The target is the helicase ATP-binding domain of human DDX41: IPTILSGRDMIGIAFTGSGKTLVFTLPVIMFCLEQEKRLPFSKREGPYGLIICPSRELARQTHGILEYYCRLLQEDSSPLLRCALCIGGMSVKEQMETIRHGVHMMVATPGRLMDLLQKKMVSLDICRYLALDEADRMIDMGFEGDIRTIFSYFKGQRQTLLFSATMPKKIQNFAKSALVKPVTI

The starting binder is a nanobody: DVQLVESGGGLVQPGGSLRLSCAASGFTFSPGFMGWFRQAPGKEREFIGAILWSSGTKFYAVSVKGRFTISRDNSKNTLYLQMNSLRPEDTAVYYCAAYVNPARVLLESGFYWGQGTLVTVSS

The two are predicted to dock like this:
């Protein structure tokens, strides 16, 4: 029952890596565009949308896809959407240069993101969209504690999308704690 | 039951036009966005374009920009794809998709897909 968000509505859509990426990236892009058109982001604001990945390689791939769609939007005279990559193996200085201008979206690995949050170099105060990609893999890799710490940094209501290839009891229990009660319209 | 039903596919000559429709039903509330994808034989599913349902903001893939137009009729919960200047490489099964915001009702959350409608561009 608690696994409805994590796989039920999305398993049939994510047949391939590119299909899975579209399921996570398109919603965050479209909500960020809507928010930017309502009230443009200020410097040091963001992210509004956050995607957490288990590996640097998946994070880089996802970030690349976001950058591609942001360029499409800019070429179509839409507002510039900015996306940061927050992963280990990049210098903190380089990541902070990107973030200082304000970011709409961030793709991150758990360890680096938690480190920057603890150091108050990144804020989730306006983050309203959270996607957890390959949650079973992140839990298996020992990131559960980091992810739960990251949850504690959200200030407002958020929408959480969890994708997981497997749903053993450990992942089911985690999903219960990760999901935010839906807002009824 | 959430259902998306595409129609309007068929055979058309290069340079021609075709209009696809996608009737949406079974939602208890409006989707976050709806969009079009296509899949040519032997290829992965390709994004065509999307519309944010509340604002009407539209996105298009580079491959169809300027040739394809998305529109909607909110009173009928129907999404349209107007395809102009069609080329043989536009031959594909075209799919309608809807994304329901996860913050709404869990039973309706996620991506929903139609059955697809075949478009063939050939002499």

The site centers on a hydrophobic helical surface running from target Leu22 to Phe31, bordered by the charged Glu34 and Lys37, another helix and several strands. Binder Phe33, Phe37 and Phe47 initially gather around target Leu26. All structures and outcomes here are computed rather than measured, so real binding may differ.

Numbering is sequential along each chain, not by an antibody scheme, and residues are the binder's unless assigned to the target. Each variant is compared with the parent, the best design so far, and its mutations are kept only if it replaces that parent.

Problem. Phe33, in the CDR1 loop, rests on target Leu26 and Met30. In CDR3, Arg104 and Leu107 graze the target, and Glu108 has no steady partner. Do Phe33 to Trp, Arg104 to Ile, Leu107 to Tyr and Glu108 to Arg make a worse binder?

Solution. Yes, predicted binding is worse. Tryptophan may be too bulky here, but without a reliable pose the cause stays open.

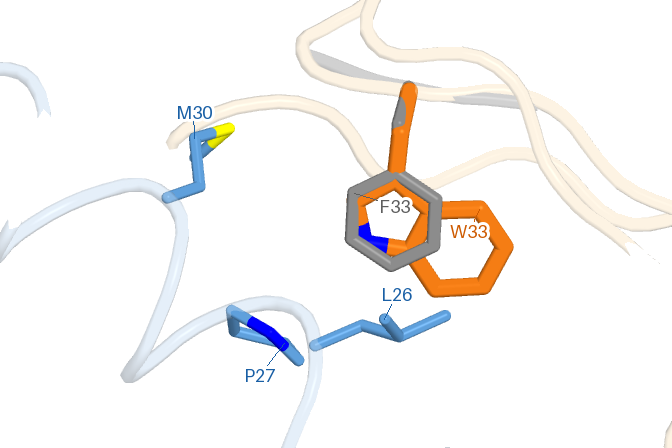
Phe33 to Trp near target Leu26, Pro27 and Met30, with the old side chain gray, the new orange and the target blue. In every panel, a dashed line is a polar contact in that particular model; the text counts only contacts that most of the models share.

Problem. Leu52 in CDR2 touches target Met30 and Glu34, while Tyr99 in CDR3 touches target Pro27 and Phe31. Val105 has no lasting contact. Which way does binding move with Leu52 to Val, Tyr99 to Phe, Arg104 to Ser and Val105 to Ile?

Solution. Predicted binding stays about level. These mostly conservative changes seem tolerated, though their contacts are uncertain.

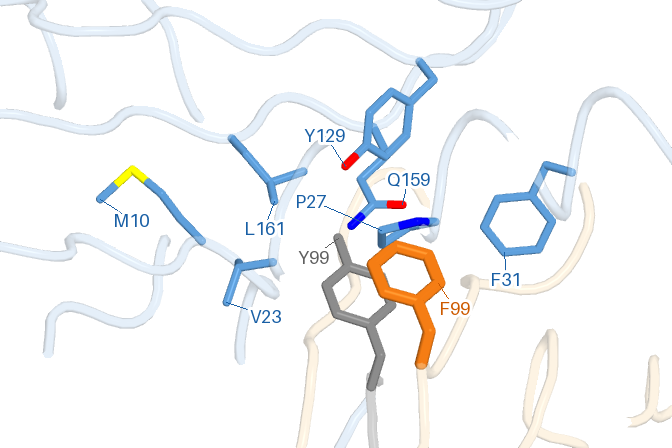
Tyr99 to Phe near target Pro27, Phe31 and Gln159.

Problem. Phe29 makes no steady contact, and Phe111 in CDR3 lies against target Val23. Do Phe29 to Thr, Leu52 to Val, Tyr99 to Phe and Phe111 to Tyr damage the interface?

Solution. Yes, binding is expected to suffer. The mutations at 52 and 99 also occur in the preceding neutral variant, casting suspicion on the other two, but no dependable structure settles it.

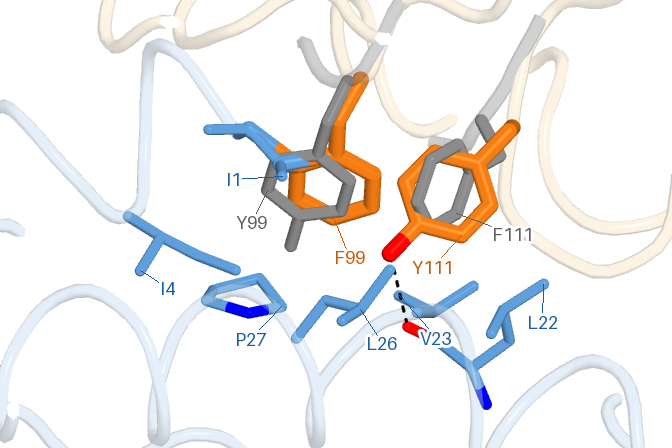
Tyr99 to Phe and Phe111 to Tyr near target Leu22, Val23 and Pro27.

Problem. Gly32 in CDR1 lacks a partner, and Leu106 in CDR3 brushes target Leu5 and Arg8. Do Gly32 to Phe, Val105 to Ile, Leu106 to Ile and Phe111 to Tyr affect binding at all?

Solution. Yes, they strengthen predicted binding, and this variant becomes the parent. In a shifted pose, Phe32 covers target Met30, Phe31 and Glu34, Ile106 reaches target Val183, and Tyr111 adds target Pro27. Lys65 forms a salt bridge with target Asp76. A ring replacing glycine plausibly buries more hydrophobic surface, though its share is not isolated.

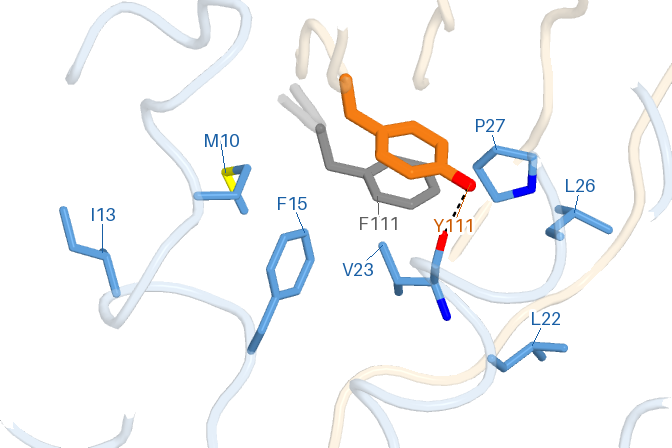
Phe111 to Tyr near target Val23 and Pro27.

Problem. Phe32 and Leu52 share target Met30 and Glu34, Leu107 skims the target, and Glu108 now pairs with target Arg8. Would Phe32 to Tyr, Leu52 to Thr, Leu107 to Ser and Glu108 to Gly loosen the hold?

Solution. No, the modelled hold is about unchanged. The binder moves, and Tyr32 and Thr52 hydrogen-bond to target Gln159 and Glu34, respectively. Gly108 makes backbone bonds with target Ile4 and Ser6. These gains may offset the lost salt bridge and packing.

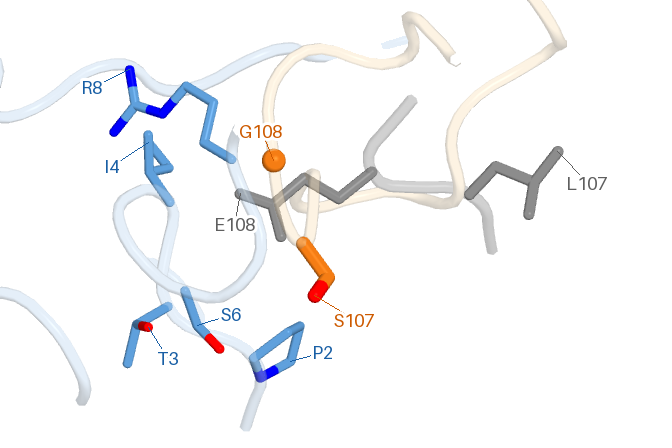
Glu108 to Gly and Leu107 to Ser near target Ile4, Ser6 and Arg8.

Problem. Ala103 in CDR3 has no stable contact. If the binder carries Ala103 to Gly, does binding get stronger?

Solution. Yes, slightly, in the prediction, and Gly103 is carried forward. It has no partner either, but the pose adjusts and Thr57 hydrogen-bonds to target Lys37. Extra backbone freedom may help indirectly.

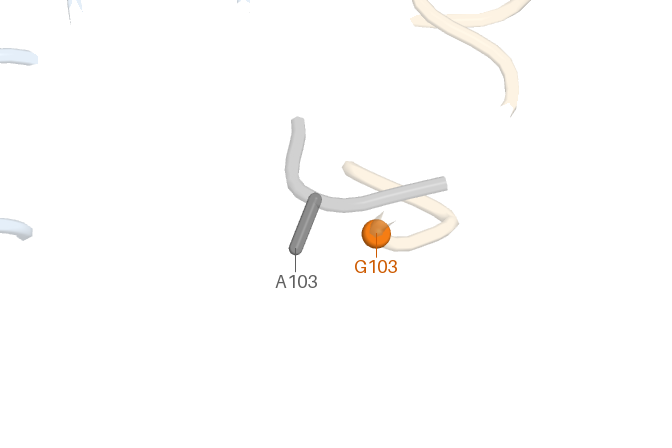
Ala103 to Gly, with no target residue close enough to draw.

Problem. In this parent, Glu108 has no regular partner. Is the binder worse after Glu108 to Pro?

Solution. No, it is predicted to bind about equally, so the parent stays. After a shift, Pro108 meets target Met10, Ile11 and Val183, with a backbone bond to that methionine. Phe32 loses target Glu34 and Phe33 loses target Met30, perhaps cancelling the gain.

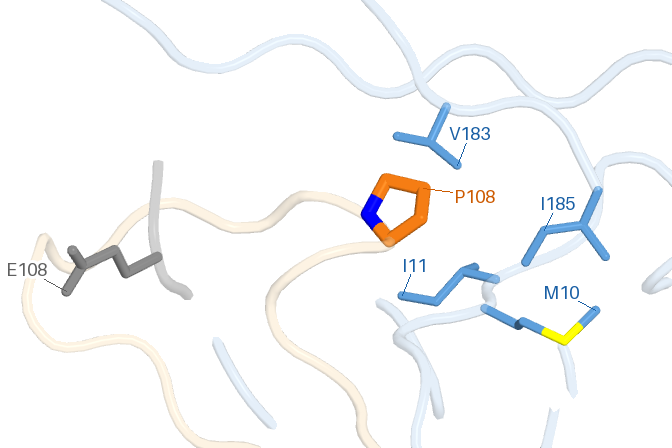
Glu108 to Pro near target Met10, Ile11 and Val183.

Problem. Phe32 and Leu52 contact target Met30, Tyr99 touches target Pro27 and hydrogen-bonds to target Gln159, and Leu107 grazes target Pro182. In which direction do Phe32 to Gly, Leu52 to Val, Tyr99 to Phe and Leu107 to Ala send binding?

Solution. Steeply downward, by prediction. No trustworthy pose emerges, but removing the ring at 32 and the hydroxyl at 99 could cost both packing and a hydrogen bond.

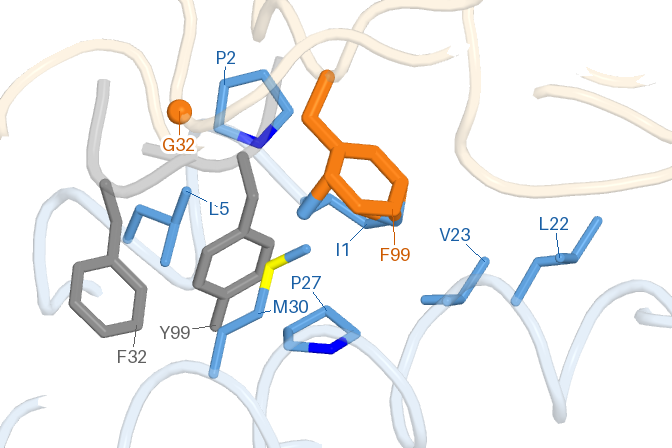
Tyr99 to Phe and Phe32 to Gly near target Val23, Pro27 and Met30.

Problem. Asn101, Arg104 and Leu107 only brush target Gln159, Gln157 and Pro182, respectively, and Glu108 remains unpaired. Is the interface harmed by Asn101 to Leu, Arg104 to Gly, Leu107 to Ser and Glu108 to Pro?

Solution. No, computed binding improves greatly, giving a new parent. The binder resettles with Pro108 against target Met10, Val23 and Ile185, and the Gly104 backbone bonded to target Tyr129. The unchanged Ile106 nestles among target Phe24, Pro27, Tyr129 and Leu161. Leu101 and Ser107 make little or no contact. Since proline alone is neutral, the benefit probably involves the other mutations reshaping CDR3.

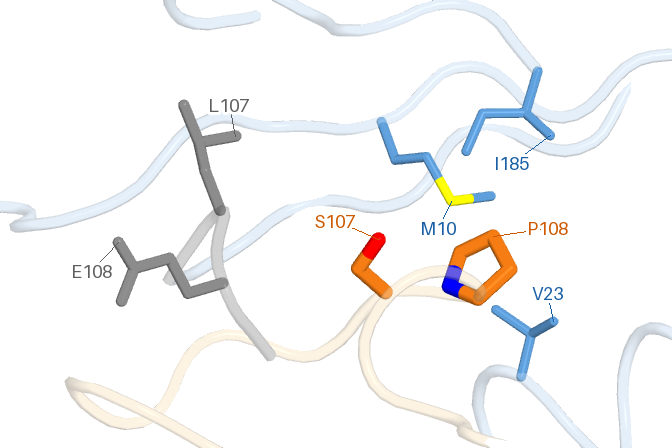
Glu108 to Pro and Leu107 to Ser near target Met10, Val23 and Ile185.

Problem. Besides touching that hydrophobic cluster, Ile106 bonds through its backbone to target Gln159. Would you expect Ile106 to His to loosen the grip?

Solution. Yes, the predicted grip is far looser. His106 finds no steady partner, the pose changes, and Gly104 loses its bond. The polar ring probably suits this greasy patch poorly.

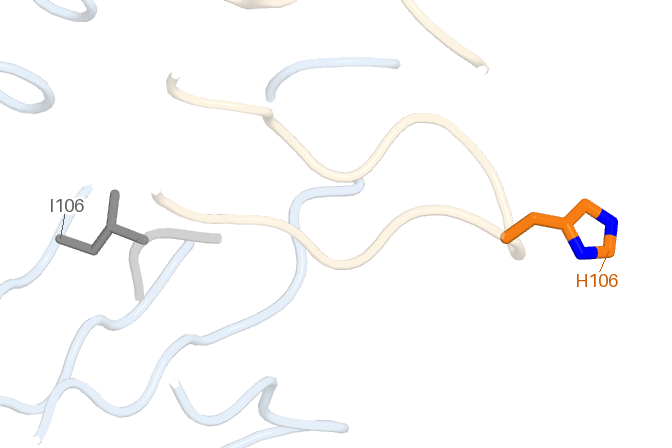
Ile106 to His, with no target residue within drawing range.

Problem. Phe32 and Pro108 sit on their target patches around Met30 and Met10, Leu101 skims target Phe31, and Lys58 is unengaged. Would Phe32 to Gly, Lys58 to Thr, Leu101 to Asn and Pro108 to Ile strengthen binding?

Solution. No, it is predicted to weaken sharply. Asn101 rests on target Phe31, but Gly32 and Thr58 hardly reach the target, and Ile108 retains only target Ile185. Lost packing at 32 and 108 is a likely cause.

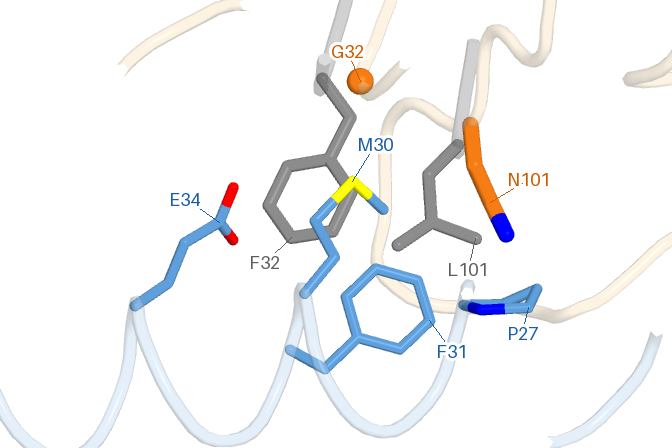
Phe32 to Gly and Leu101 to Asn near target Met30, Phe31 and Glu34.

Problem. Tyr99 and Ile106 share target Pro27, while Phe32 and Pro108 occupy their usual patches. Do Phe32 to Tyr, Tyr99 to Met, Ile106 to Asn and Pro108 to Tyr give a poorer binder?

Solution. Yes, a far poorer one in the prediction. Its placement is uncertain, although polar asparagine at 106 may share histidine's difficulty.

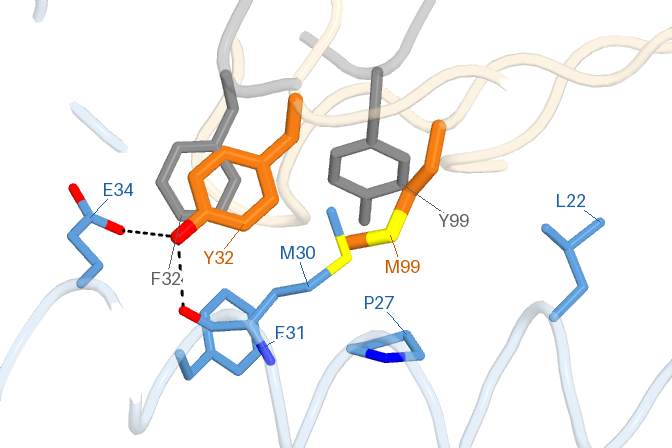
Phe32 to Tyr and Tyr99 to Met near target Pro27, Met30 and Phe31.

Problem. Leu52 now lies on target Leu33 and Glu34, with Phe32, Ile106 and Pro108 seated as before. Where does binding go with Phe32 to Tyr, Leu52 to Thr, Ile106 to Leu and Pro108 to Gly?

Solution. Modelled binding falls a long way. Tyr32 and Thr52 gain hydrogen bonds, but Leu106 leaves the cluster for backbone bonds with target Ile11 and Ile13, and Gly108 makes only glancing contact. New hydrogen bonds apparently cannot replace the original fit.

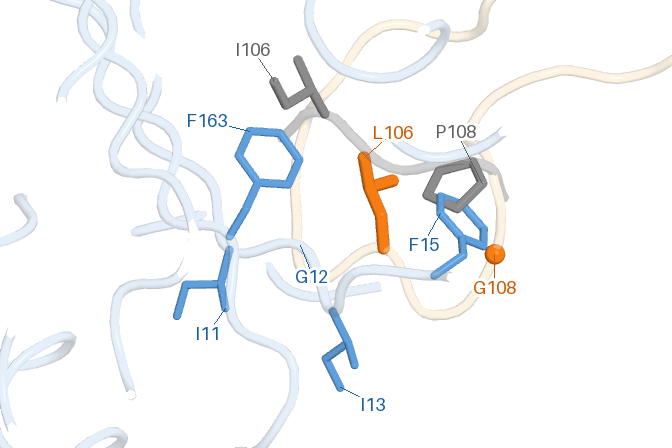
Ile106 to Leu and Pro108 to Gly near target Ile11, Gly12 and Ile13.

Problem. Unlike Phe32 and Pro108, Phe29 and Ser109 have no settled contacts. Do Phe29 to Ile, Phe32 to Leu, Pro108 to Leu and Ser109 to Gly hurt the interface?

Solution. Yes, binding is expected to suffer badly. Leu32 keeps the ring's partners, whereas Leu108 and Gly109 bond to the backbone of target Gly7. Leaving proline's hydrophobic patch may be the larger cost.

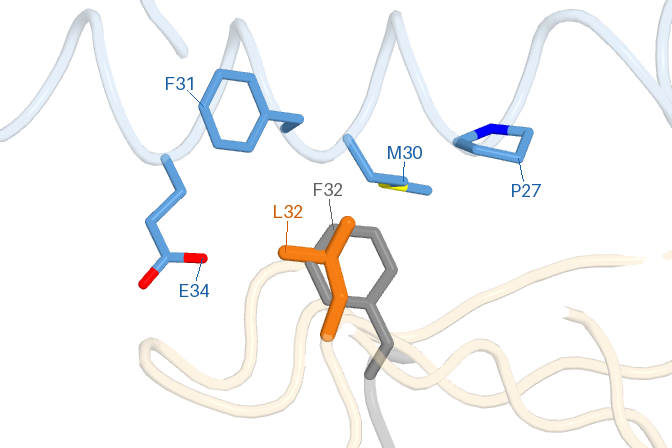
Phe32 to Leu near target Met30, Phe31 and Glu34.

Problem. Tyr111 now leans on target Leu22 and hydrogen-bonds to its backbone. Does Tyr111 to Glu make any difference?

Solution. Yes, it greatly weakens predicted binding. Glu111 still touches that leucine but loses the bond, and Leu52 loses its packing. A charge is probably costly beside this nonpolar surface.

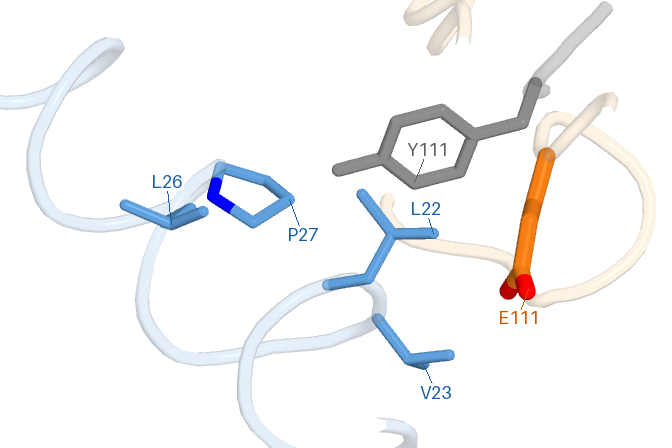
Tyr111 to Glu near target Leu22, Val23 and Leu26.

Problem. Ser55 touches target Lys37, Gly104 bonds to target Tyr129, Ile105 meets target Gly7, and Pro108 sits by target Met10. Would Ser55 to His, Gly104 to Asn, Ile105 to Ser and Pro108 to Met slacken the hold?

Solution. Yes, the computed hold is much weaker. His55 adds a hydrogen bond to target Glu34, but all three mutated CDR3 residues largely disengage. Glycine and proline may be needed for this loop shape.

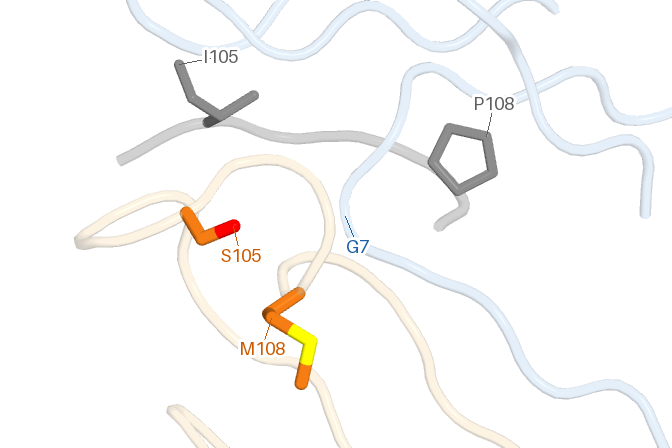
Pro108 to Met and Ile105 to Ser near target Gly7.

Problem. Pro108 contacts target Met10, Val23 and Ile185. Does binding grow stronger with Pro108 to Ile alone?

Solution. No, predicted binding weakens instead. Ile108 keeps target Val23 but trades the others for target Ile1 and Leu22. Both side chains are nonpolar, so proline's rigid ring probably matters in this version of the loop.

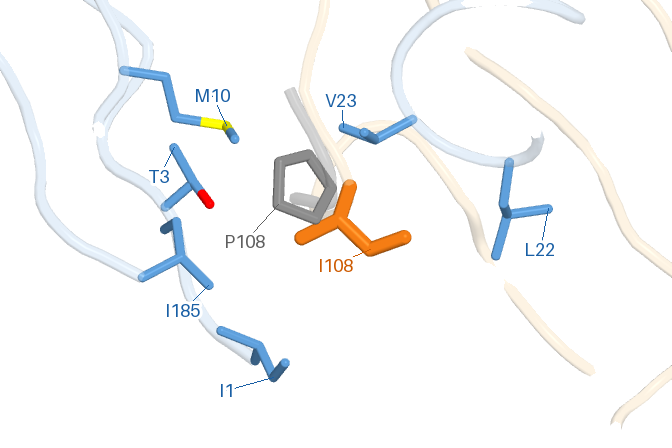
Pro108 to Ile near target Met10, Leu22, Val23 and Ile185.

Problem. Phe32 and Leu52 flank target Glu34, Ile106 occupies its cluster, and Tyr111 holds target Leu22. Is binding worse after Phe32 to Lys, Leu52 to Val, Ile106 to His and Tyr111 to Leu?

Solution. Yes, it is predicted to be far worse, with no clear pose. His106 alone causes a large drop, so the harm from the others cannot be judged.

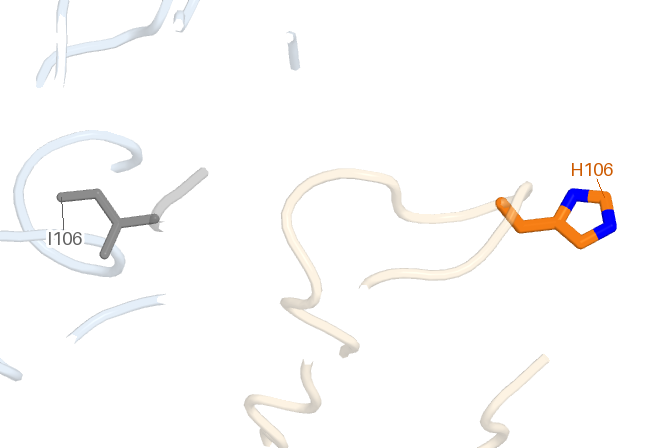
Ile106 to His, with no target residue near enough to show.

The best design overall, predicted to bind far better than the start, carries Phe32, Leu101, Gly103, Gly104, Ile105, Ile106, Ser107, Pro108 and Tyr111: DVQLVESGGGLVQPGGSLRLSCAASGFTFSPFFMGWFRQAPGKEREFIGAILWSSGTKFYAVSVKGRFTISRDNSKNTLYLQMNSLRPEDTAVYYCAAYVLPGGIISPSGYYWGQGTLVTVSS

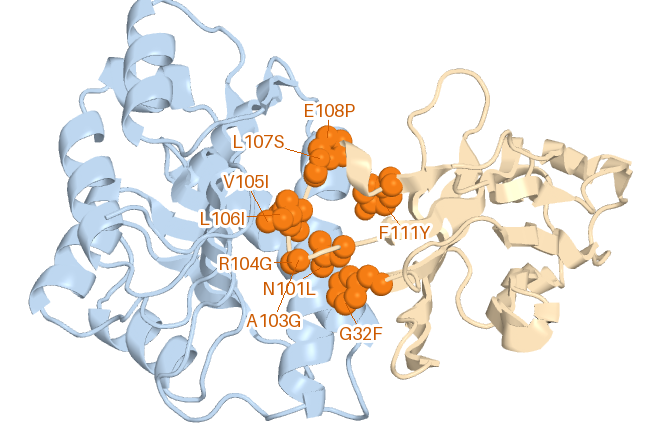
The final complex, with the target pale blue, the binder pale orange and side chains that differ from the start as orange spheres.

The predictions favor broad hydrophobic coverage of the target's helices: a large nonpolar residue such as Phe32 on target Met30 and Phe31, supported by Phe33, Phe47 and Phe59, with Tyr111 supplying a ring and a hydrogen bond at target Leu22. In CDR3 they favor Ile106 against target Phe24, Pro27, Tyr129 and Leu161, and Pro108 against target Met10, Val23 and Ile185, in a loop with glycines at 103 and 104.

Single mutations give the firmest support to positions 106, 108 and 111. The predictions argue against a polar residue at 106, a negative charge at 111, stripping the side chain from 32, or replacing Pro108 once the loop is seated, even when new hydrogen bonds appear elsewhere.